Designing a minibinder against an RsiV family protein

The target was an RsiV family protein from a Planococcus species: MKRCFVGIGVLAALVLAGCTEEKAETKPVEIDEIELAKEDAGLTKEDAGLTLDITIPEADGLDEFNQHAVELGKELEAAVRNSETAYLEESADGTLHADGHMDFAVKFLDEQTASVLIEAYLYEAGMAHGITYLEPLNYDLRTGAAIELADLFEGDNYVADLSELAKVEIETSEVKDQLTKPFTEIKENQKFYLIPNNLVLVFDQYEITAGVAGPQKILIAKSDLKNLKDLYN

The starting binder was this sequence: SDKKRLIELFKELQESLDRGETGLEGPVEEIYQLAKKINTPAVKKFFAFIAGPFLPMSEEVGAMLKAKAAELAALN

This is the structural model for those sequences.
């Protein structure tokens, strides 16, 4: 149990001894911003040719969530820093340019569920262009465990049910014109996040469309879902 | 050089994916065979990077890249 509620957006001051006396009131979990890495290439004449701006979420007491976010941020940082090694190790003549950015948005947060979307961008010299990567983090605040897509539903029909609903959404949008093949079904572990009234399916860049269309977010109204557990309604 | 060609083949793969092209087994195999020929720590790191989580791919290309990254990493 934390003695101080730590968070930039929380009114309680960081590590202040005076916050230890709250006994009768619980605060909601808050998602704080942690600046994991920040560098701006070109600020000096000896520039390294890289830019890093990595901000990750942190939720006090949610160890698996926090470790997941830290791992993602550290992996992106390493990918950017290693690009000079990967391209230049045998050349010695070039300066590689690499950019890494990570930020997040809280999509849903109540007393039981946290749904956060991490967005990362990575470019390294030699790539045709940078790439956006989306990673939803869905966690049960009572158990501290990740919420998988199957956990939202009673029974085993959710893949078929969600696939039919996603197909309708795709057919009524411009996404249908960008498909690389007819859309038939989602994965059992399709990326998703929650917002108050919708389940949002996330398809990565290239997953269902030509790459110029980017990643896709398909919104499905919770009121249309069969067998959605009451806990998530 | 072989490294310049490897980078050019990867750019071509990205451009093909950007256009929504499928049936990219040949291009992926060409990238792998060149990487295997070079067989340096730097090229192994590069291949692991393009097979890694921050570079989404189509399902077929992604699965091939991951399998070949594992093969390449196992080479002495």
């Amino acid at each position: 149990m934390k003695r101080c509620f730590v968070g930039i957006g929380v009114l309680a001051a960081l590590v202040l001894a005076g916050c230890t006396e709250e006994k009768a009131e619980t605060k909601p979990v808050e998602i704080d911003e942690i600046e994991l890495a920040k560098e701006d290439a070109g600020l000096t004449k000896e520039d390294a040719g890289l830019t890093l701006d990595i901000t990750i979420p942190e939720a006090d007491g949610l160890d698996e969530f926090n470790q997941h976010a830290v791992e993602l941020g550290k992996e992106l940082e390493a990918a950017v820093r290693n690009s000079e090694t990967a391209y230049l190790e045998e050349s010695a003549d070039g300066t590689l340019h690499a950019d890494g950015h990570m930020d997040f948005a809280v999509k849903f947060l109540d007393e039981q569920t946290a749904s956060v979307l991490i967005e990362a961008y990575l470019y390294e010299a030699g790539m045709a262009h940078g790439i956006t990567y989306l990673e939803p983090l869905n966690y049960d605040l009572r158990t501290g465990a990740a919420i998988e897509l199957a956990d939202l539903f009673e029974g085993d029909n959710y893949v078929a049910d969600l696939s039919e609903l996603a197909k309708v959404e795709i057919e009524t949008s411009e996404v249908k014109d960008q498909l690389t093949k007819p859309f038939t079904e989602i994965k059992e572990n399709q990326k998703f996040y929650l917002i108050p009234n919708n389940l949002v399916l996330v398809f990565d860049q290239y997953e269902i469309t030509a790459g110029v269309a980017g990643p896709q977010k398909i919104l499905i109204a919770k009121s249309d879902l069969k067998n959605l557990k009451d806990l998530y309604n | 050089s072989d490294k310049k060609r490897l980078i050019e083949l990867f750019k071509e793969l990205q451009e093909s994916l950007d256009r929504g092209e499928t049936g990219l087994e040949g291009p992926v195999e060409e990238i792998y065979q060149l990487a295997k020929k070079i067989n340096t720590p730097a090229v192994k790191k590069f291949f692991a990077f393009i097979a890694g989580p921050f570079l989404p791919m189509s399902e077929e290309v992604g699965a091939m890249l991951k399998a070949k990254a594992a093969e390449l990493a196992a080479l002495n």

All structures and binding effects described here are computed estimates, and none has been tested by experiment.

The first variant, P to G at position 56, was predicted to bind far worse than the starting design. In the binder's third helix, P56 had rested against the target's I131 and D204, whereas glycine only grazed D204 and E207. The binder shifted, and its L17 and D18 lost hydrogen bonds to the target's G211 and Y206, respectively. Removing the side chain apparently took away a support that mattered well beyond its own site.

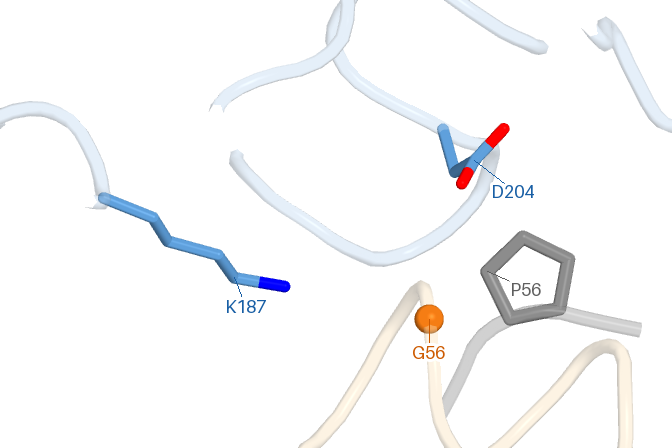
P to G at position 56 near the target's K187 and D204, with the old binder overlaid on the new pose, the old side chain gray, the new residue orange and target residues blue. Here and below, any dashes link polar atoms that lie close in one sampled model; a bond that most other predictions lack is treated as absent in the text.

With D to E at position 18, the binder's modeled hold on the target loosened greatly. D18, in the first helix, had hydrogen-bonded to the target's H129 and Y206, while its backbone paired with those of G211 and V212. Glutamate kept most of this but lost the bond to H129, and the neighboring binder residue L17 came away from Y206 and G211. The charge was unchanged, so the extra length was the likely problem.

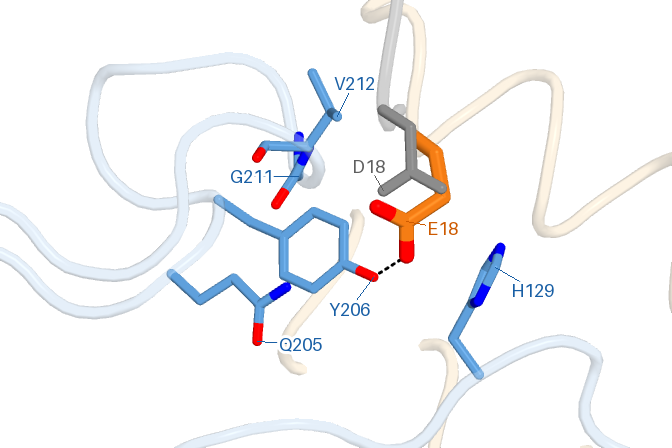
D to E at position 18, with the target's H129, Y206, G211 and V212.

According to the prediction, D to A at position 18 bound worse than the current lead, still the starting design. Alanine preserved the backbone bonds to the target's G211 and V212 but could not bond to H129 or Y206, and the binder's L17 again lost its grip. Since alanine cost less than glutamate, an overlong side chain seemed more disruptive here than a missing polar group.

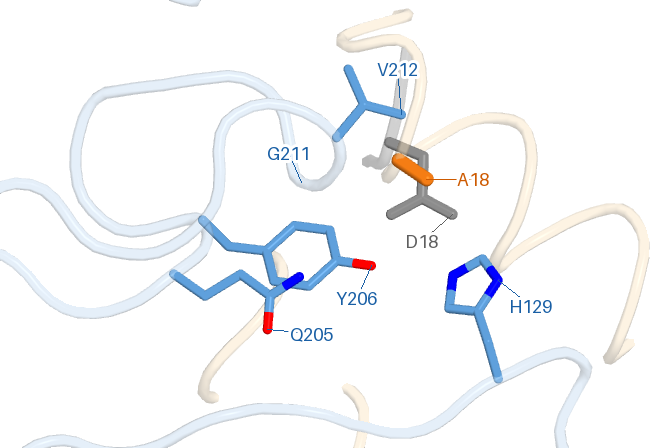
D to A at position 18, with the target's H129, Y206, G211 and V212.

The variant with A to V at position 42 was expected to bind on par with the current lead. In the third helix, alanine had only brushed the target's A86 and E89, and the larger valine reached L88. That added hydrophobic contact brought no clear benefit, and alanine stayed.

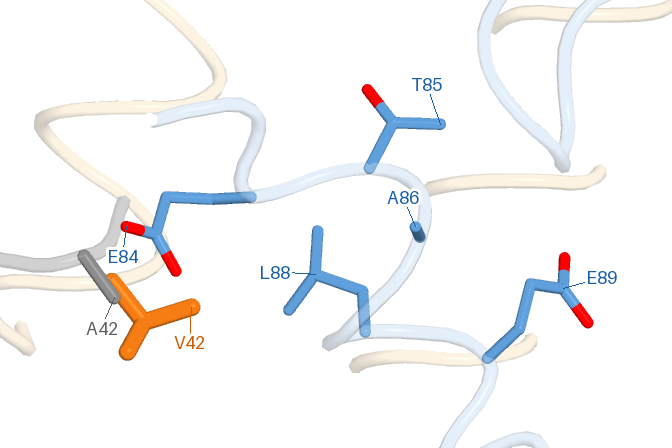
A to V at position 42, with the target's A86, L88 and E89.

In the models, Q to W at position 14 performed far worse than the current lead. This first-helix glutamine had lain against the target's M127 and A128 and hydrogen-bonded to the backbone of A128. Tryptophan traded that bond for one to H129, but the binder moved and its L17 separated from Y206 and G211. The bulky ring probably could not fit beside this target loop without displacing the helix.

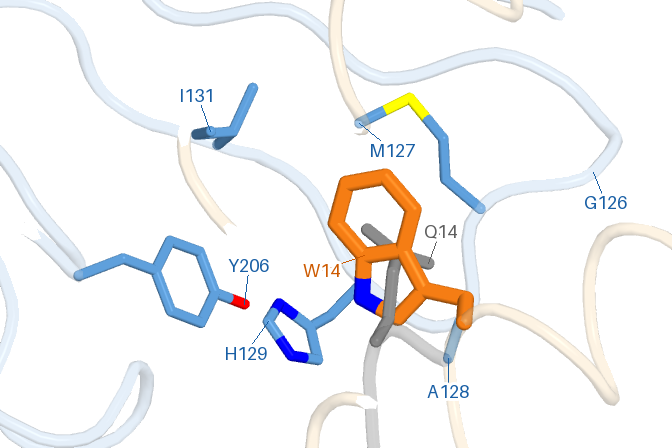
Q to W at position 14, with the target's M127, A128, H129 and Y206.

The K to A variant at position 3 probably bound better, according to the models, and became the current lead. Near the start of the first helix, lysine had formed a salt bridge with the target's E90, which alanine merely touched. As the binder resettled, its K4 met E90, I7 reached S91 and Q14 bonded to the backbone of H129, although some other contacts went. Exposed salt bridges often contribute little, and the new seating may have outweighed this one.

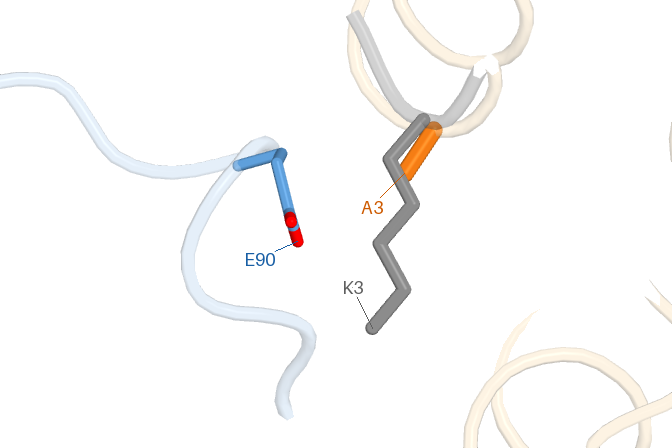
K to A at position 3 beside the target's E90, with the old binder overlaid on the new pose.

With I to M at position 50, the predicted hold weakened. Isoleucine in the third helix had nestled against the target's M127, but methionine found no lasting partner. The binder shifted, and its A3 and I7 lost their contacts with E90 and S91. A branched, less flexible side chain seemed to sit more securely against this loop.

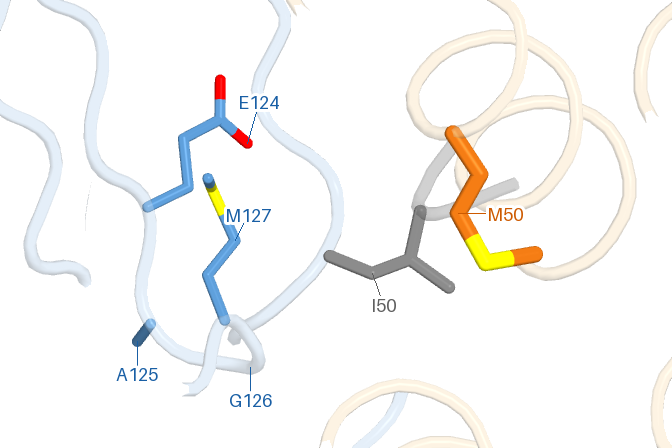
I to M at position 50, with the target's G126 and M127.

Tried on the lead carrying A3, D to E at position 18 was predicted to bind far worse. Glutamate again kept the hydrogen bond to the target's Y206 and lost the one to H129. This time its backbone pairing with G211 and V212 went too, though it made another bond to the backbone of V212. The binder's L17 also detached again, reinforcing the inference that this site needed aspartate's shorter reach.

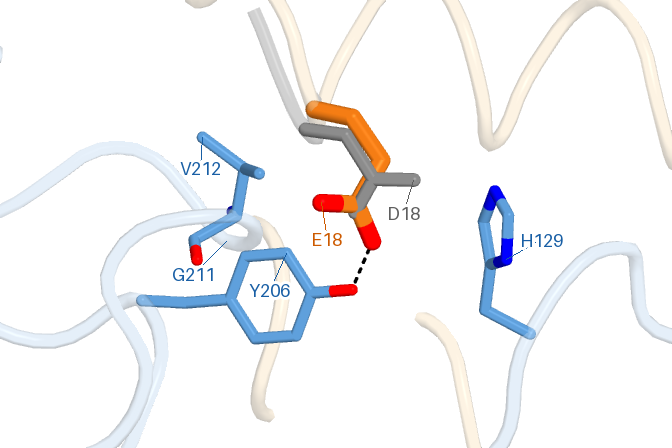
D to E at position 18 in the binder carrying A3, with the target's H129, Y206, G211 and V212.

The variant with P to R at position 56 was expected to bind more strongly and took over as the current lead. In the preceding lead, proline had contacted the target's Y133. Arginine lay across both I131 and Y133 and formed salt bridges with E75 and E135, although the binder's Q14, I50 and F54 left M127. Taken with the glycine result, this suggested that the site rewarded a side chain that covered the hydrophobic surface, ideally ending in a positive charge near the glutamates.

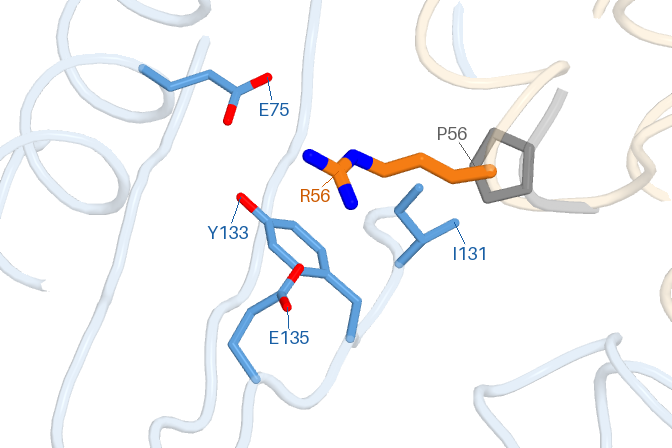
P to R at position 56, with the target's E75, I131, Y133 and E135.

Against the target, F to N at position 46 fared worse in the models than the current lead. The phenylalanine, in the third helix, had pressed against the target's L88 and G126. Asparagine touched A86 and Y87 instead, and the binder's I7 also moved from L88 to Y87. A small polar group was presumably a poor substitute for an aromatic ring on this nonpolar patch.

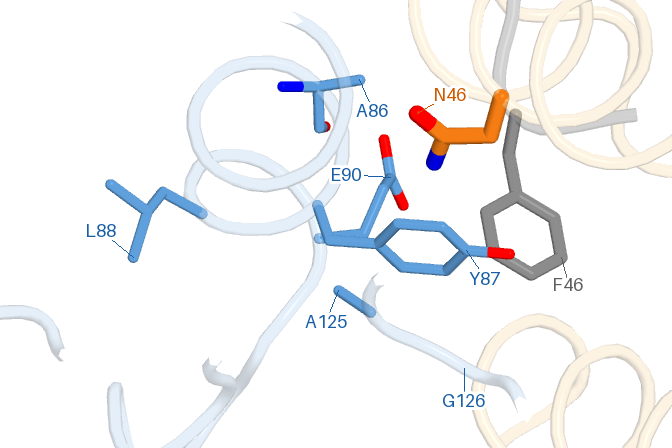
F to N at position 46, with the target's A86, Y87, L88 and G126.

The M to E variant at position 57 was computed to bind worse. Glutamate touched the same target residues as methionine, I131 and Y206, but placed a charge on that largely hydrophobic surface. Next door, the binder's R56 lost its salt bridge with E75, which may have added to the cost.

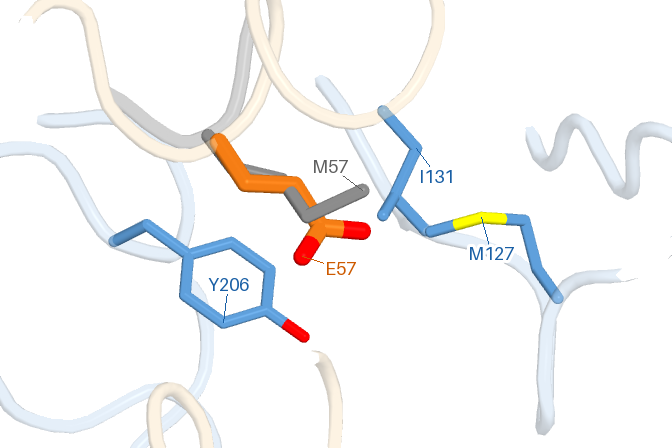
M to E at position 57, with the target's M127, I131 and Y206.

With M to K at position 57, the modeled hold loosened greatly. Lysine kept the target's Y206 but left I131 for M127, and the binder's R56 lost both its salt bridge with E75 and its contact with Y133. With both charges faring poorly, the position appeared to favor an uncharged, hydrophobic residue, so methionine stayed.

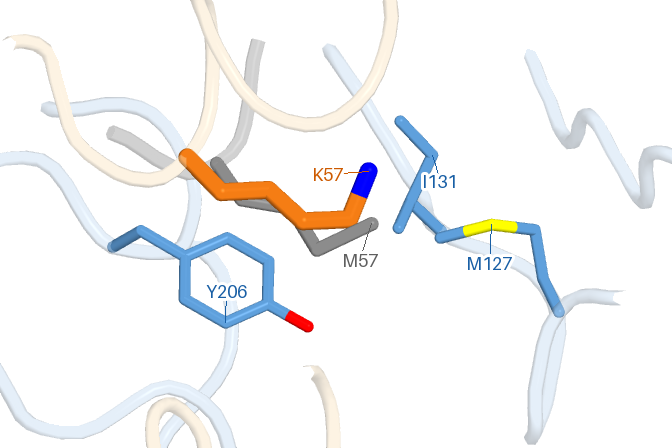
M to K at position 57, with the target's M127, I131 and Y206.

According to the prediction, E to Y at position 15 bound better than the current lead, and the replacement was kept. In the first helix, glutamate had scarcely reached the target's A128, whereas tyrosine settled against it with no other contacts changing. The ring plausibly covered alanine's small nonpolar surface better than a charged side chain could.

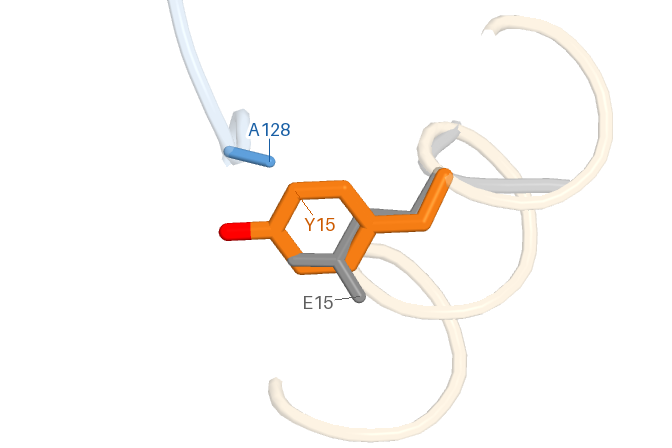
E to Y at position 15, with the target's A128.

The variant with T to Q at position 22 was expected to bind about as well as the current lead. Both side chains, in the loop after the first helix, only skimmed the target's T180. Exchanging polar residues at the rim apparently mattered little, and threonine was retained.

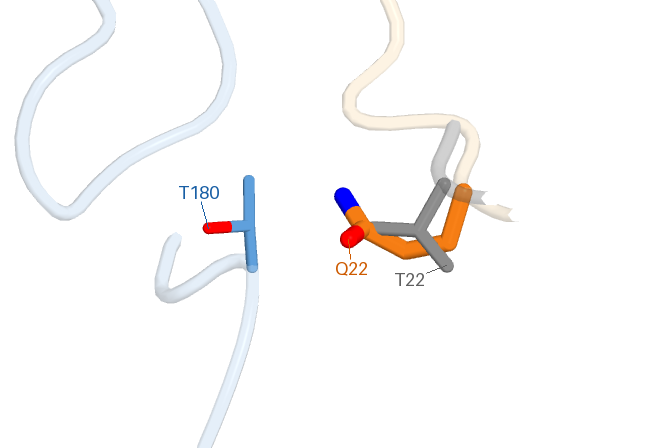
T to Q at position 22, with the target's T180.

In the models, K to N at position 4 performed worse than the current lead. This first-helix lysine had made only glancing contact with the target's E90. Asparagine touched A92 instead, and the binder's I7 lost E90. Asparagine's weaker preference for helices may have contributed, but the contacts did not clearly explain the drop.

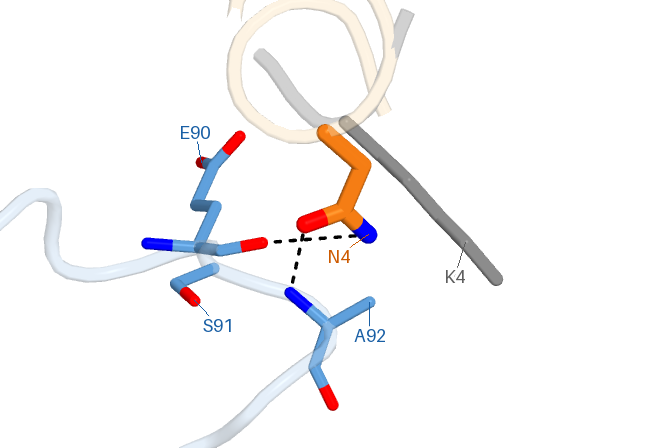
K to N at position 4, with the target's E90, S91 and A92.

The best design combined K to A at position 3, E to Y at position 15 and P to R at position 56. It was predicted to bind far better than the start, with a confidently modeled interface, and had this sequence: SDAKRLIELFKELQYSLDRGETGLEGPVEEIYQLAKKINTPAVKKFFAFIAGPFLRMSEEVGAMLKAKAAELAALN

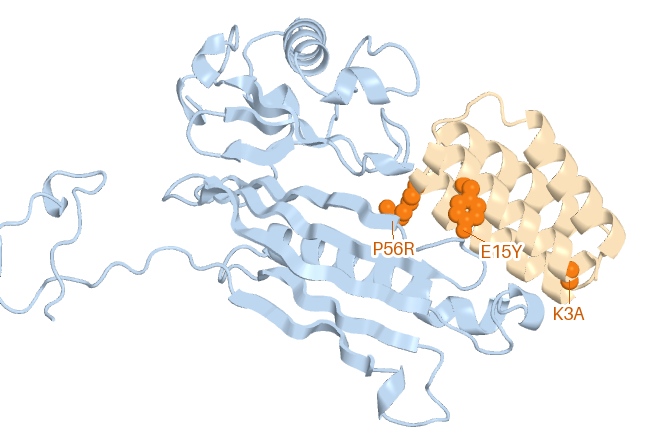
The whole final complex, with the target pale blue, the binder pale orange and the side chains that differ from the start shown as orange spheres.

On the binder's first helix, the predictions favored aspartate at 18 to hydrogen-bond with the target's H129 and Y206, with the backbone of binder residues 17 and 18 held against the target's G211 and V212. They also favored glutamine at 14 and tyrosine at 15 along the target's A128 and H129, and a small alanine at 3 with lysine kept at 4 near E90.

On the third helix, they favored phenylalanine at 46 and isoleucine at 50 against the target's L88 and G126, arginine at 56 reaching over I131 and Y133 to E75, and methionine at 57 on I131 and Y206. Binder positions 22 and 42 were indifferent to the replacements tried. The changes to avoid, by these estimates, were lengthening or trimming residue 18, a bulky ring at 14, asparagine at 4 or 46, methionine at 50, glycine at 56 and either charge at 57.